Client: A strand phenylalanine stands out in this site, lying against both of the binder's contacting helices. The target is integration host factor subunit alpha from Hyphomicrobiales, and the binder is an 83-residue minibinder.

Target: MTRASLREAVYSCCPTLSRAEARQILDATFEEISEALVRGESVKLRSFGSFNVRAKRERIGRNPKTGVEAPICSRKVLTFKASPVLIAQVNGLPIEHLEEAD

Starting binder: SKLEEAIEKAEEVNKEAAEFLKNGKKDKKKGAKLLLKLIKAFKDVATEAINAEDEEELKKKAIKAMKDSLINTFLIWIAIKNS

Folding the sequences together gives this model.
Amino acid sequence: MTRASLREAVYSCCPTLSRAEARQILDATFEEISEALVRGESVKLRSFGSFNVRAKRERIGRNPKTGVEAPICSRKVLTFKASPVLIAQVNGLPIEHLEEAD
Amino acid sequence: SKLEEAIEKAEEVNKEAAEFLKNGKKDKKKGAKLLLKLIKAFKDVATEAINAEDEEELKKKAIKAMKDSLINTFLIWIAIKNS
Repeated sequence: MTRASLREAVYSCCPTLSRAEARQILDATFEEISEALVRGESVKLRSFGSFNVRAKRERIGRNPKTGVEAPICSRKVLTFKASPVLIAQVNGLPIEHLEEAD
Repeated sequence: SKLEEAIEKAEEVNKEAAEFLKNGKKDKKKGAKLLLKLIKAFKDVATEAINAEDEEELKKKAIKAMKDSLINTFLIWIAIKNS
């Protein structure tokens, strides 16, 4: 289900909702998604794609002559996997080297 | 900082998205390229914000820029779908 479909469902269930109220609901939803990602949580958006938070490994190198260890600096990275629906709509354009079928 | 730079870039892409959405004629290729820019800007802000420490005010600014980028992504996605 796309975000557009979700908005239409909200309008259908609550016909008295103003456009301003509908926009506030969507803003809050996207804000929650953004907050989750900043916390390091992965997020999947149906029919759009998924944002995956992954740990990027940095290893401690140990000098075999001295035995001194360098500190491990771990870093997290975000990757995005587009849905087949998104890829089809941007057909022929590379979106971050997406591997989904055309 | 890297996070500040990412936020500034996202804010610029958000302005570009706003201009695209104001135009009456939606070029599908231009819209698709702008989606790439928005997704990249969103990813860069999120990546730097995840790894930033002790920057609560800057993280709030990052979340706002990310929210705006994601909203613009979906609005442009809808616009090029209907063009």

Consultant: That is the target's F48, touched by the binder's I39 in helix 2 and T73, F74 and W77 in helix 3. Every structure and binding effect here is a computer prediction, not a measurement.

Client: In the first round, does the binder mutation T47Q weaken or strengthen binding?

Consultant: It strengthens predicted binding and becomes the incumbent, the best design so far. In helix 2, threonine hydrogen-bonds to the backbone of the target's L78. Glutamine keeps that bond and also reaches the backbone of K76, probably because its longer amide side chain suits the exposed strand.

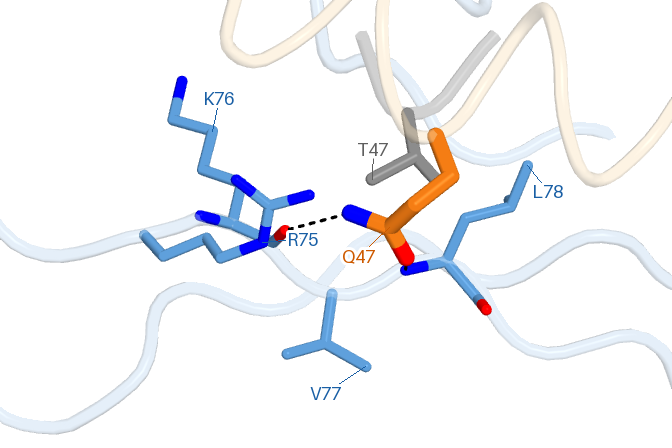
T47Q beside target R75, K76, V77 and L78, with the old side chain gray, the new orange and the target's residues blue. Dashes in these pictures mark polar contacts in a single prediction; the text follows the consensus of the predictions, so the two can differ.

Client: Is my colleague right that L35Y with F42Y binds more poorly than the incumbent?

Consultant: Yes, far more poorly in the prediction. Both sit in helix 2. Y35 presses against the target's L86 and V90, which leucine only grazes. Y42 keeps phenylalanine's contacts with target L37 and F51 and adds a hydrogen bond to S34. Hydroxyls may be costly in such greasy surroundings, but this pair cannot apportion the blame.

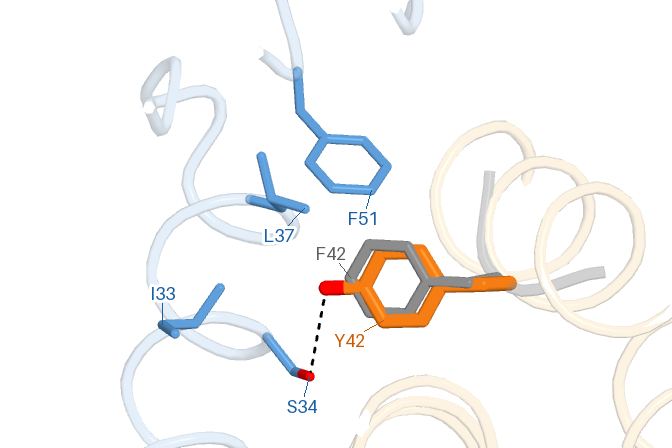
F42Y with target I33, S34, L37 and F51.

Client: Estimate whether I50F with M66Q improves, impairs or maintains binding.

Consultant: It likely impairs it greatly. The binder's I50, in helix 2, lies against target L37, V38, V53 and K76, while M66, in helix 3, meets S34, L37 and V38. The variant cannot be placed reliably, so its contacts are unknown. A rigid ring and a polar amide could each upset this hydrophobic patch.

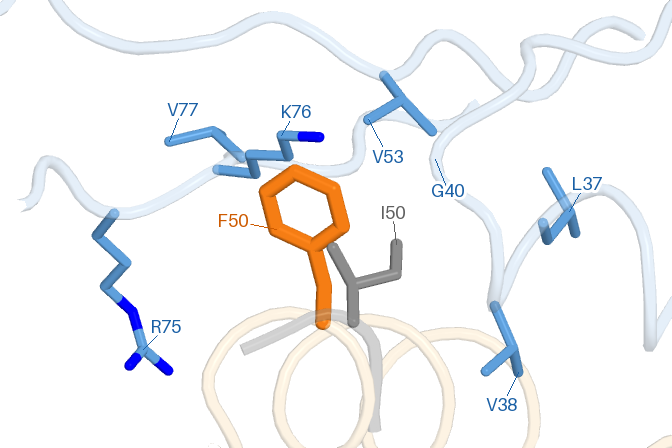
I50F laid onto the earlier design's pose, with target L37, V38, V53 and K76.

Client: Hypothetically, would I50L alone make the binder worse or better?

Consultant: Neither, in the model, so the incumbent stays. Leucine keeps the target's V38 and V53 but lets go of L37 and K76. The position seems to tolerate a differently branched aliphatic side chain.

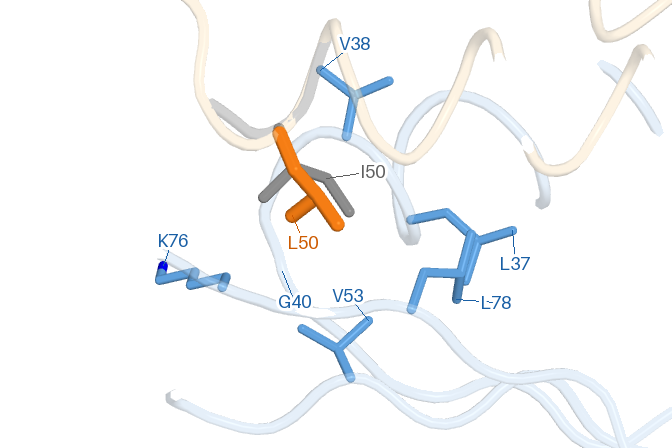
I50L with target L37, V38, V53 and K76.

Client: What verdict would you give Q47I with A49L?

Consultant: Very unfavourable; predicted binding drops sharply. I47 touches the target's L78 but cannot make glutamine's hydrogen bonds to the K76 and L78 backbone. L49, like alanine, meets target V38, while the binder's M66 loses L37 and V38. Lost hydrogen bonds, crowding or both could be responsible.

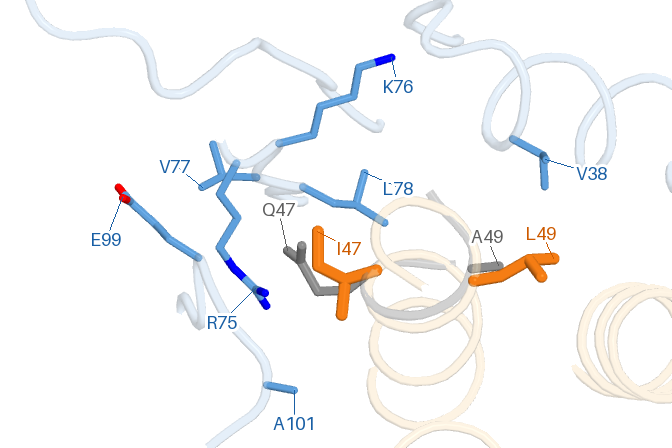
Q47I and A49L with target V38, K76, V77 and L78.

Client: Do K28R and K43V together weaken or strengthen binding?

Consultant: They strengthen it in the prediction, and both join T47Q in the incumbent. K28 has no lasting contact, and arginine merely brushes the target's Q89. K43 rests against target L78, whereas valine meets F51 too. A compact hydrophobic residue plausibly suits those strands better than a charge, though neither mutation is assessed alone.

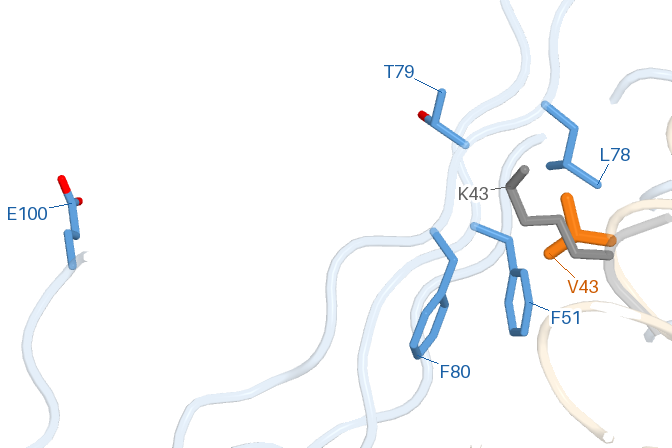
K43V with target F51, L78, T79 and F80.

Client: My colleague thinks I50M with T73M binds more poorly than the incumbent. Is that true?

Consultant: No, it is predicted to bind more strongly, and both mutations carry forward. M50 keeps the target's V38, V53 and K76 and trades L37 for L78. M73, like threonine, lies against target F48. Flexible, nonpolar methionine may fit either spot better; the credit belongs to the pair. The gain comes despite binder Q47 losing its bond to target K76.

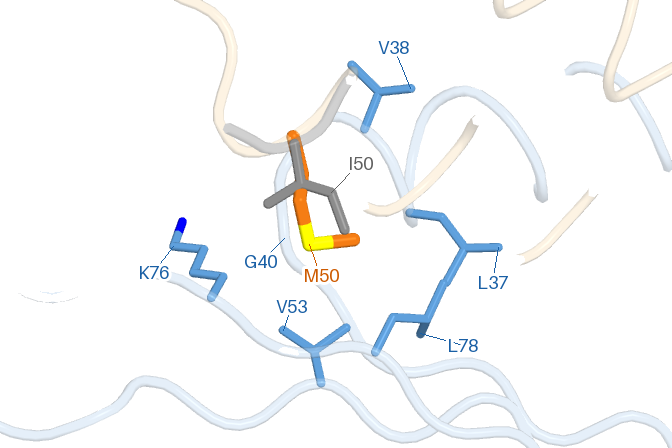
I50M with target L37, V38, V53, K76 and L78.

Client: Would you estimate that L35F with I39P improves, impairs or maintains binding?

Consultant: It likely impairs it severely. F35 reaches the target's F48, L86 and V90, where leucine has little contact, but the binder's A32 loses V90. P39 almost gives up isoleucine's contact with target F80. Proline may distort helix 2, and the ring may wedge it away.

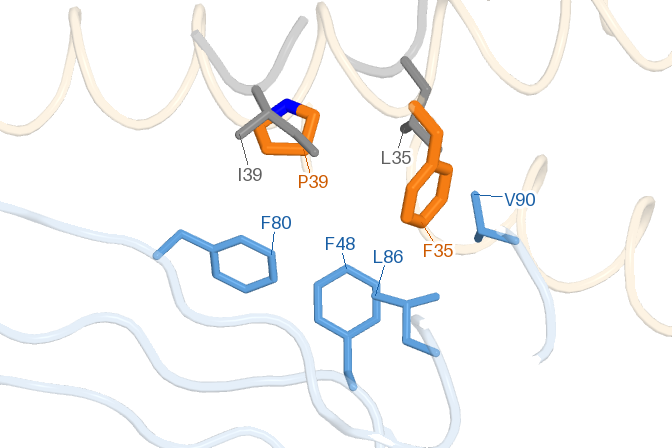
L35F and I39P with target F48, F80, L86 and V90.

Client: Would F42K with K81Y make binding worse or better?

Consultant: Much worse, as modelled. K42 keeps the target's F51 but loses L37, and the binder's M66 loses L37 and V38. Y81, in helix 3, meets target Q89 just as lysine does. I suspect the charge introduced among hydrophobic residues, although the pair cannot establish that.

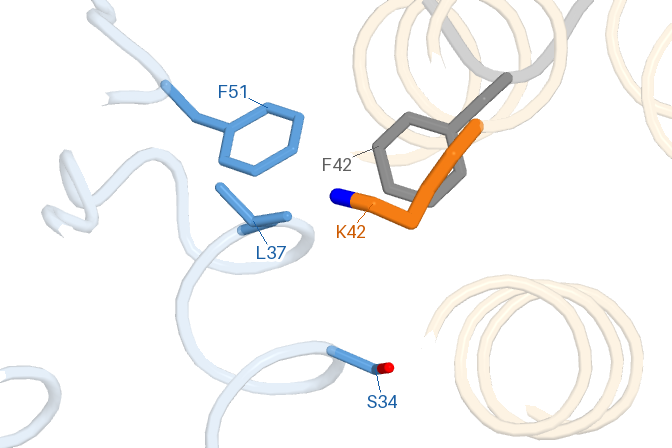
F42K with target S34, L37 and F51.

Client: What is your verdict on L36M with I39M?

Consultant: Neutral; predicted binding is about flat, and neither is kept. M39 extends from the target's F80 to F48 and F51. However, M36 drops leucine's contact with target V90, and binder V43 loses F51. The effects may cancel, or each may be small.

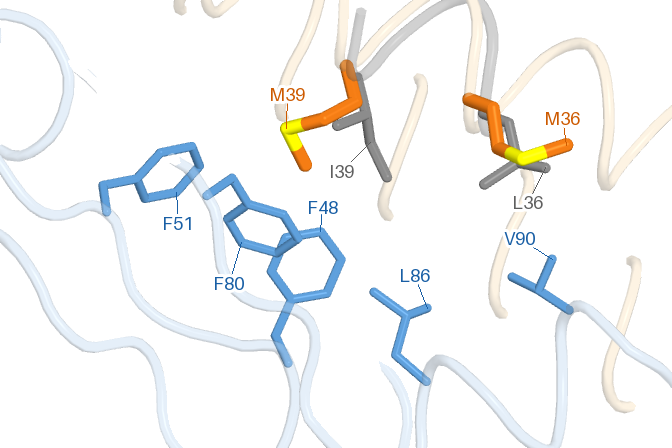
I39M and L36M with target F48, F51, F80, L86 and V90.

Client: Does L36K with E48A weaken or strengthen binding?

Consultant: Neither; computed binding is roughly steady, and the incumbent stands. K36 loses the target's V90, as does binder A32, and A48 gives up glutamate's faint contact with target R75. These helix 2 contacts appear peripheral.

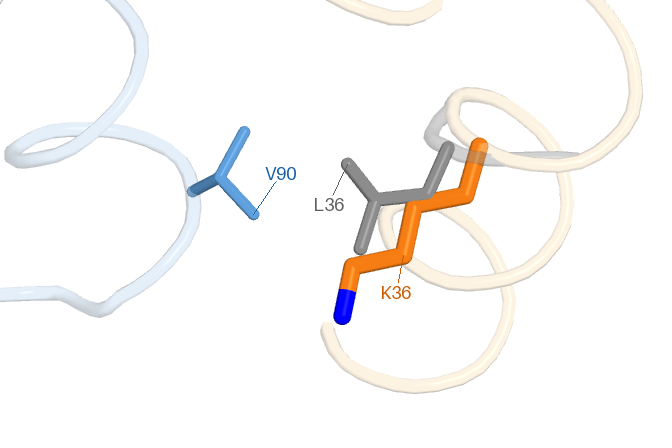
L36K with target V90.

Client: Is it true, as my colleague thinks, that I39R binds more poorly?

Consultant: Yes, the predicted loss is large. Arginine still meets the target's F80, as isoleucine does, but binder V43 loses F51 and binder W77 loses S47. Since the variant carrying methionine here holds level, the likelier problem is a charge among the target's aromatic rings, rather than length.

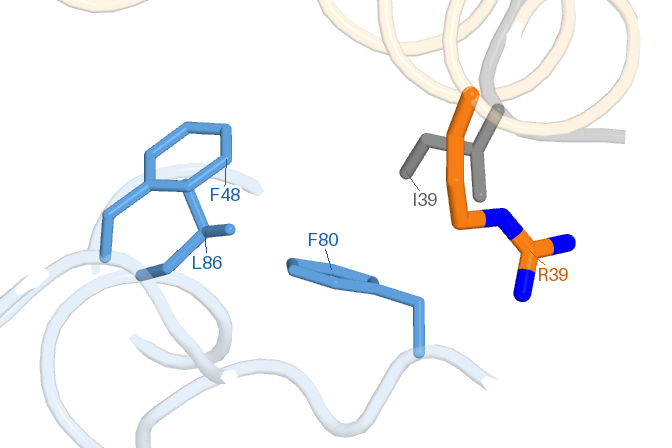
I39R with target F48, F80 and L86.

Client: Estimate the effect of V43F with K81H: improved, impaired or maintained binding?

Consultant: Likely impaired. F43 keeps the target's L78 but exchanges valine's F51 contact for T79 and F80. H81 hydrogen-bonds to target Q89, which lysine simply touches, while binder W77 loses L86. The ring at 43 may be too large to sit where valine does, but either mutation could contribute.

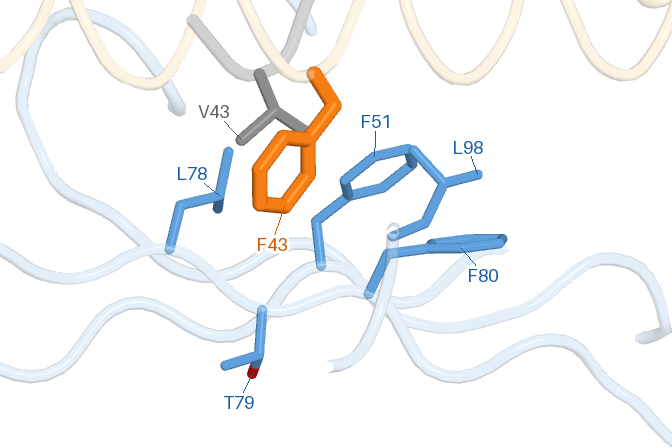
V43F with target F51, L78, T79 and F80.

Client: Hypothetically, is the binder worse or better with F42K and V43L?

Consultant: Far worse, by prediction. L43 retains the target's F51 and L78 and adds T79 and F80, while K42 again loses L37. Both variants containing F42K fall steeply, which points toward the lysine and leaves leucine's own effect unresolved.

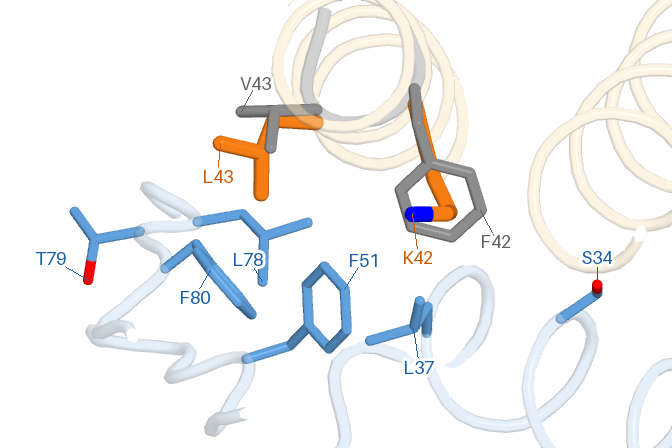
V43L and F42K with target L37, F51, L78, T79 and F80.

Client: What verdict does N51Y with K67W get?

Consultant: Strongly unfavourable for predicted binding. Y51, in helix 2, keeps the target's R75 and the hydrogen bond to the K76 backbone, but loses asparagine's packing against K76. W67, in helix 3, meets target F30 and E31 as lysine does. Binder M50 loses V53 and M66 loses L37, so the bulky rings may shift the binder's seating.

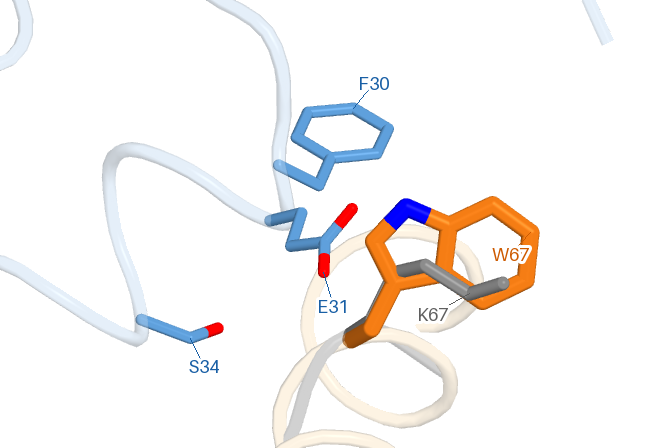
K67W with target F30, E31 and S34, the old binder laid onto the new pose.

Client: Does L35Y by itself weaken or strengthen binding?

Consultant: It weakens predicted binding greatly. Leucine skims the target's L86 and V90, whereas tyrosine lies against F48 and L86. Meanwhile binder A32 loses V90, V43 loses F51 and W77 loses S47. Every variant with an aromatic residue at 35 falls sharply, suggesting too little room for a ring. This could also account for the earlier result with F42Y, whose own effect remains unknown.

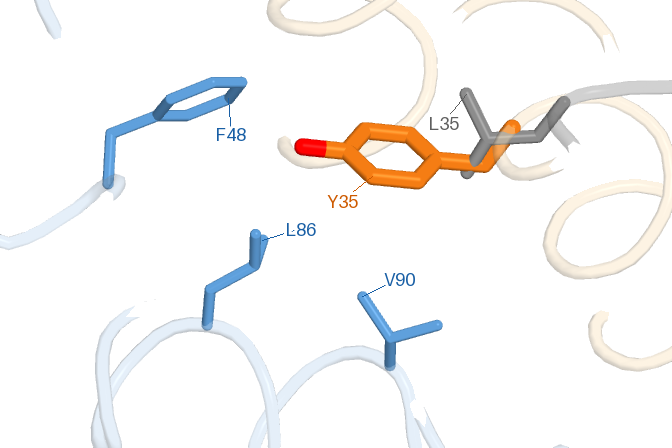
L35Y with target F48, L86 and V90.

Client: Which design is best overall?

Consultant: The incumbent carrying K28R, K43V, T47Q, I50M and T73M. It is predicted to bind far better than the start, with a confidently modelled interface.

Final binder: SKLEEAIEKAEEVNKEAAEFLKNGKKDRKKGAKLLLKLIKAFVDVAQEAMNAEDEEELKKKAIKAMKDSLINMFLIWIAIKNS

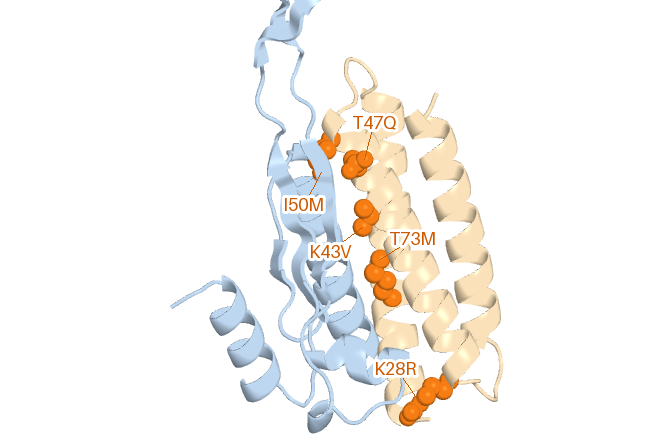
The final complex, with the target pale blue, the binder pale orange and side chains that differ from the start as orange spheres.

Client: So what does this target want from a binder?

Consultant: The predictions favour a largely hydrophobic face with polar groups along the target's strand. In binder helix 2, that means isoleucine or methionine at 39 against target F80, phenylalanine at 42 against L37 and F51, compact valine at 43 against F51 and L78, and an aliphatic residue at 50 against V38 and V53. Binder Q47 and N51 supply hydrogen bonds to the backbone of target L78 and K76.

In helix 3, the favoured design sets M66 against target L37 and V38, L70, I71 and F74 against F30, and M73, F74 and W77 around F48. Of these, L70, I71, F74 and W77 are never varied, so their case rests on contacts alone. Binder positions 36 and 48 look tolerant.

The clearest things to avoid are tyrosine at binder position 35 and arginine at 39. Paired mutations also warn against lysine at 42 and, less firmly, proline at 39, isoleucine at 47, leucine at 49, glutamine at 66 and rings at 43, 50, 51 or 67. The predictions favour side chains that fit without displacing their neighbours over those that simply touch more of the target.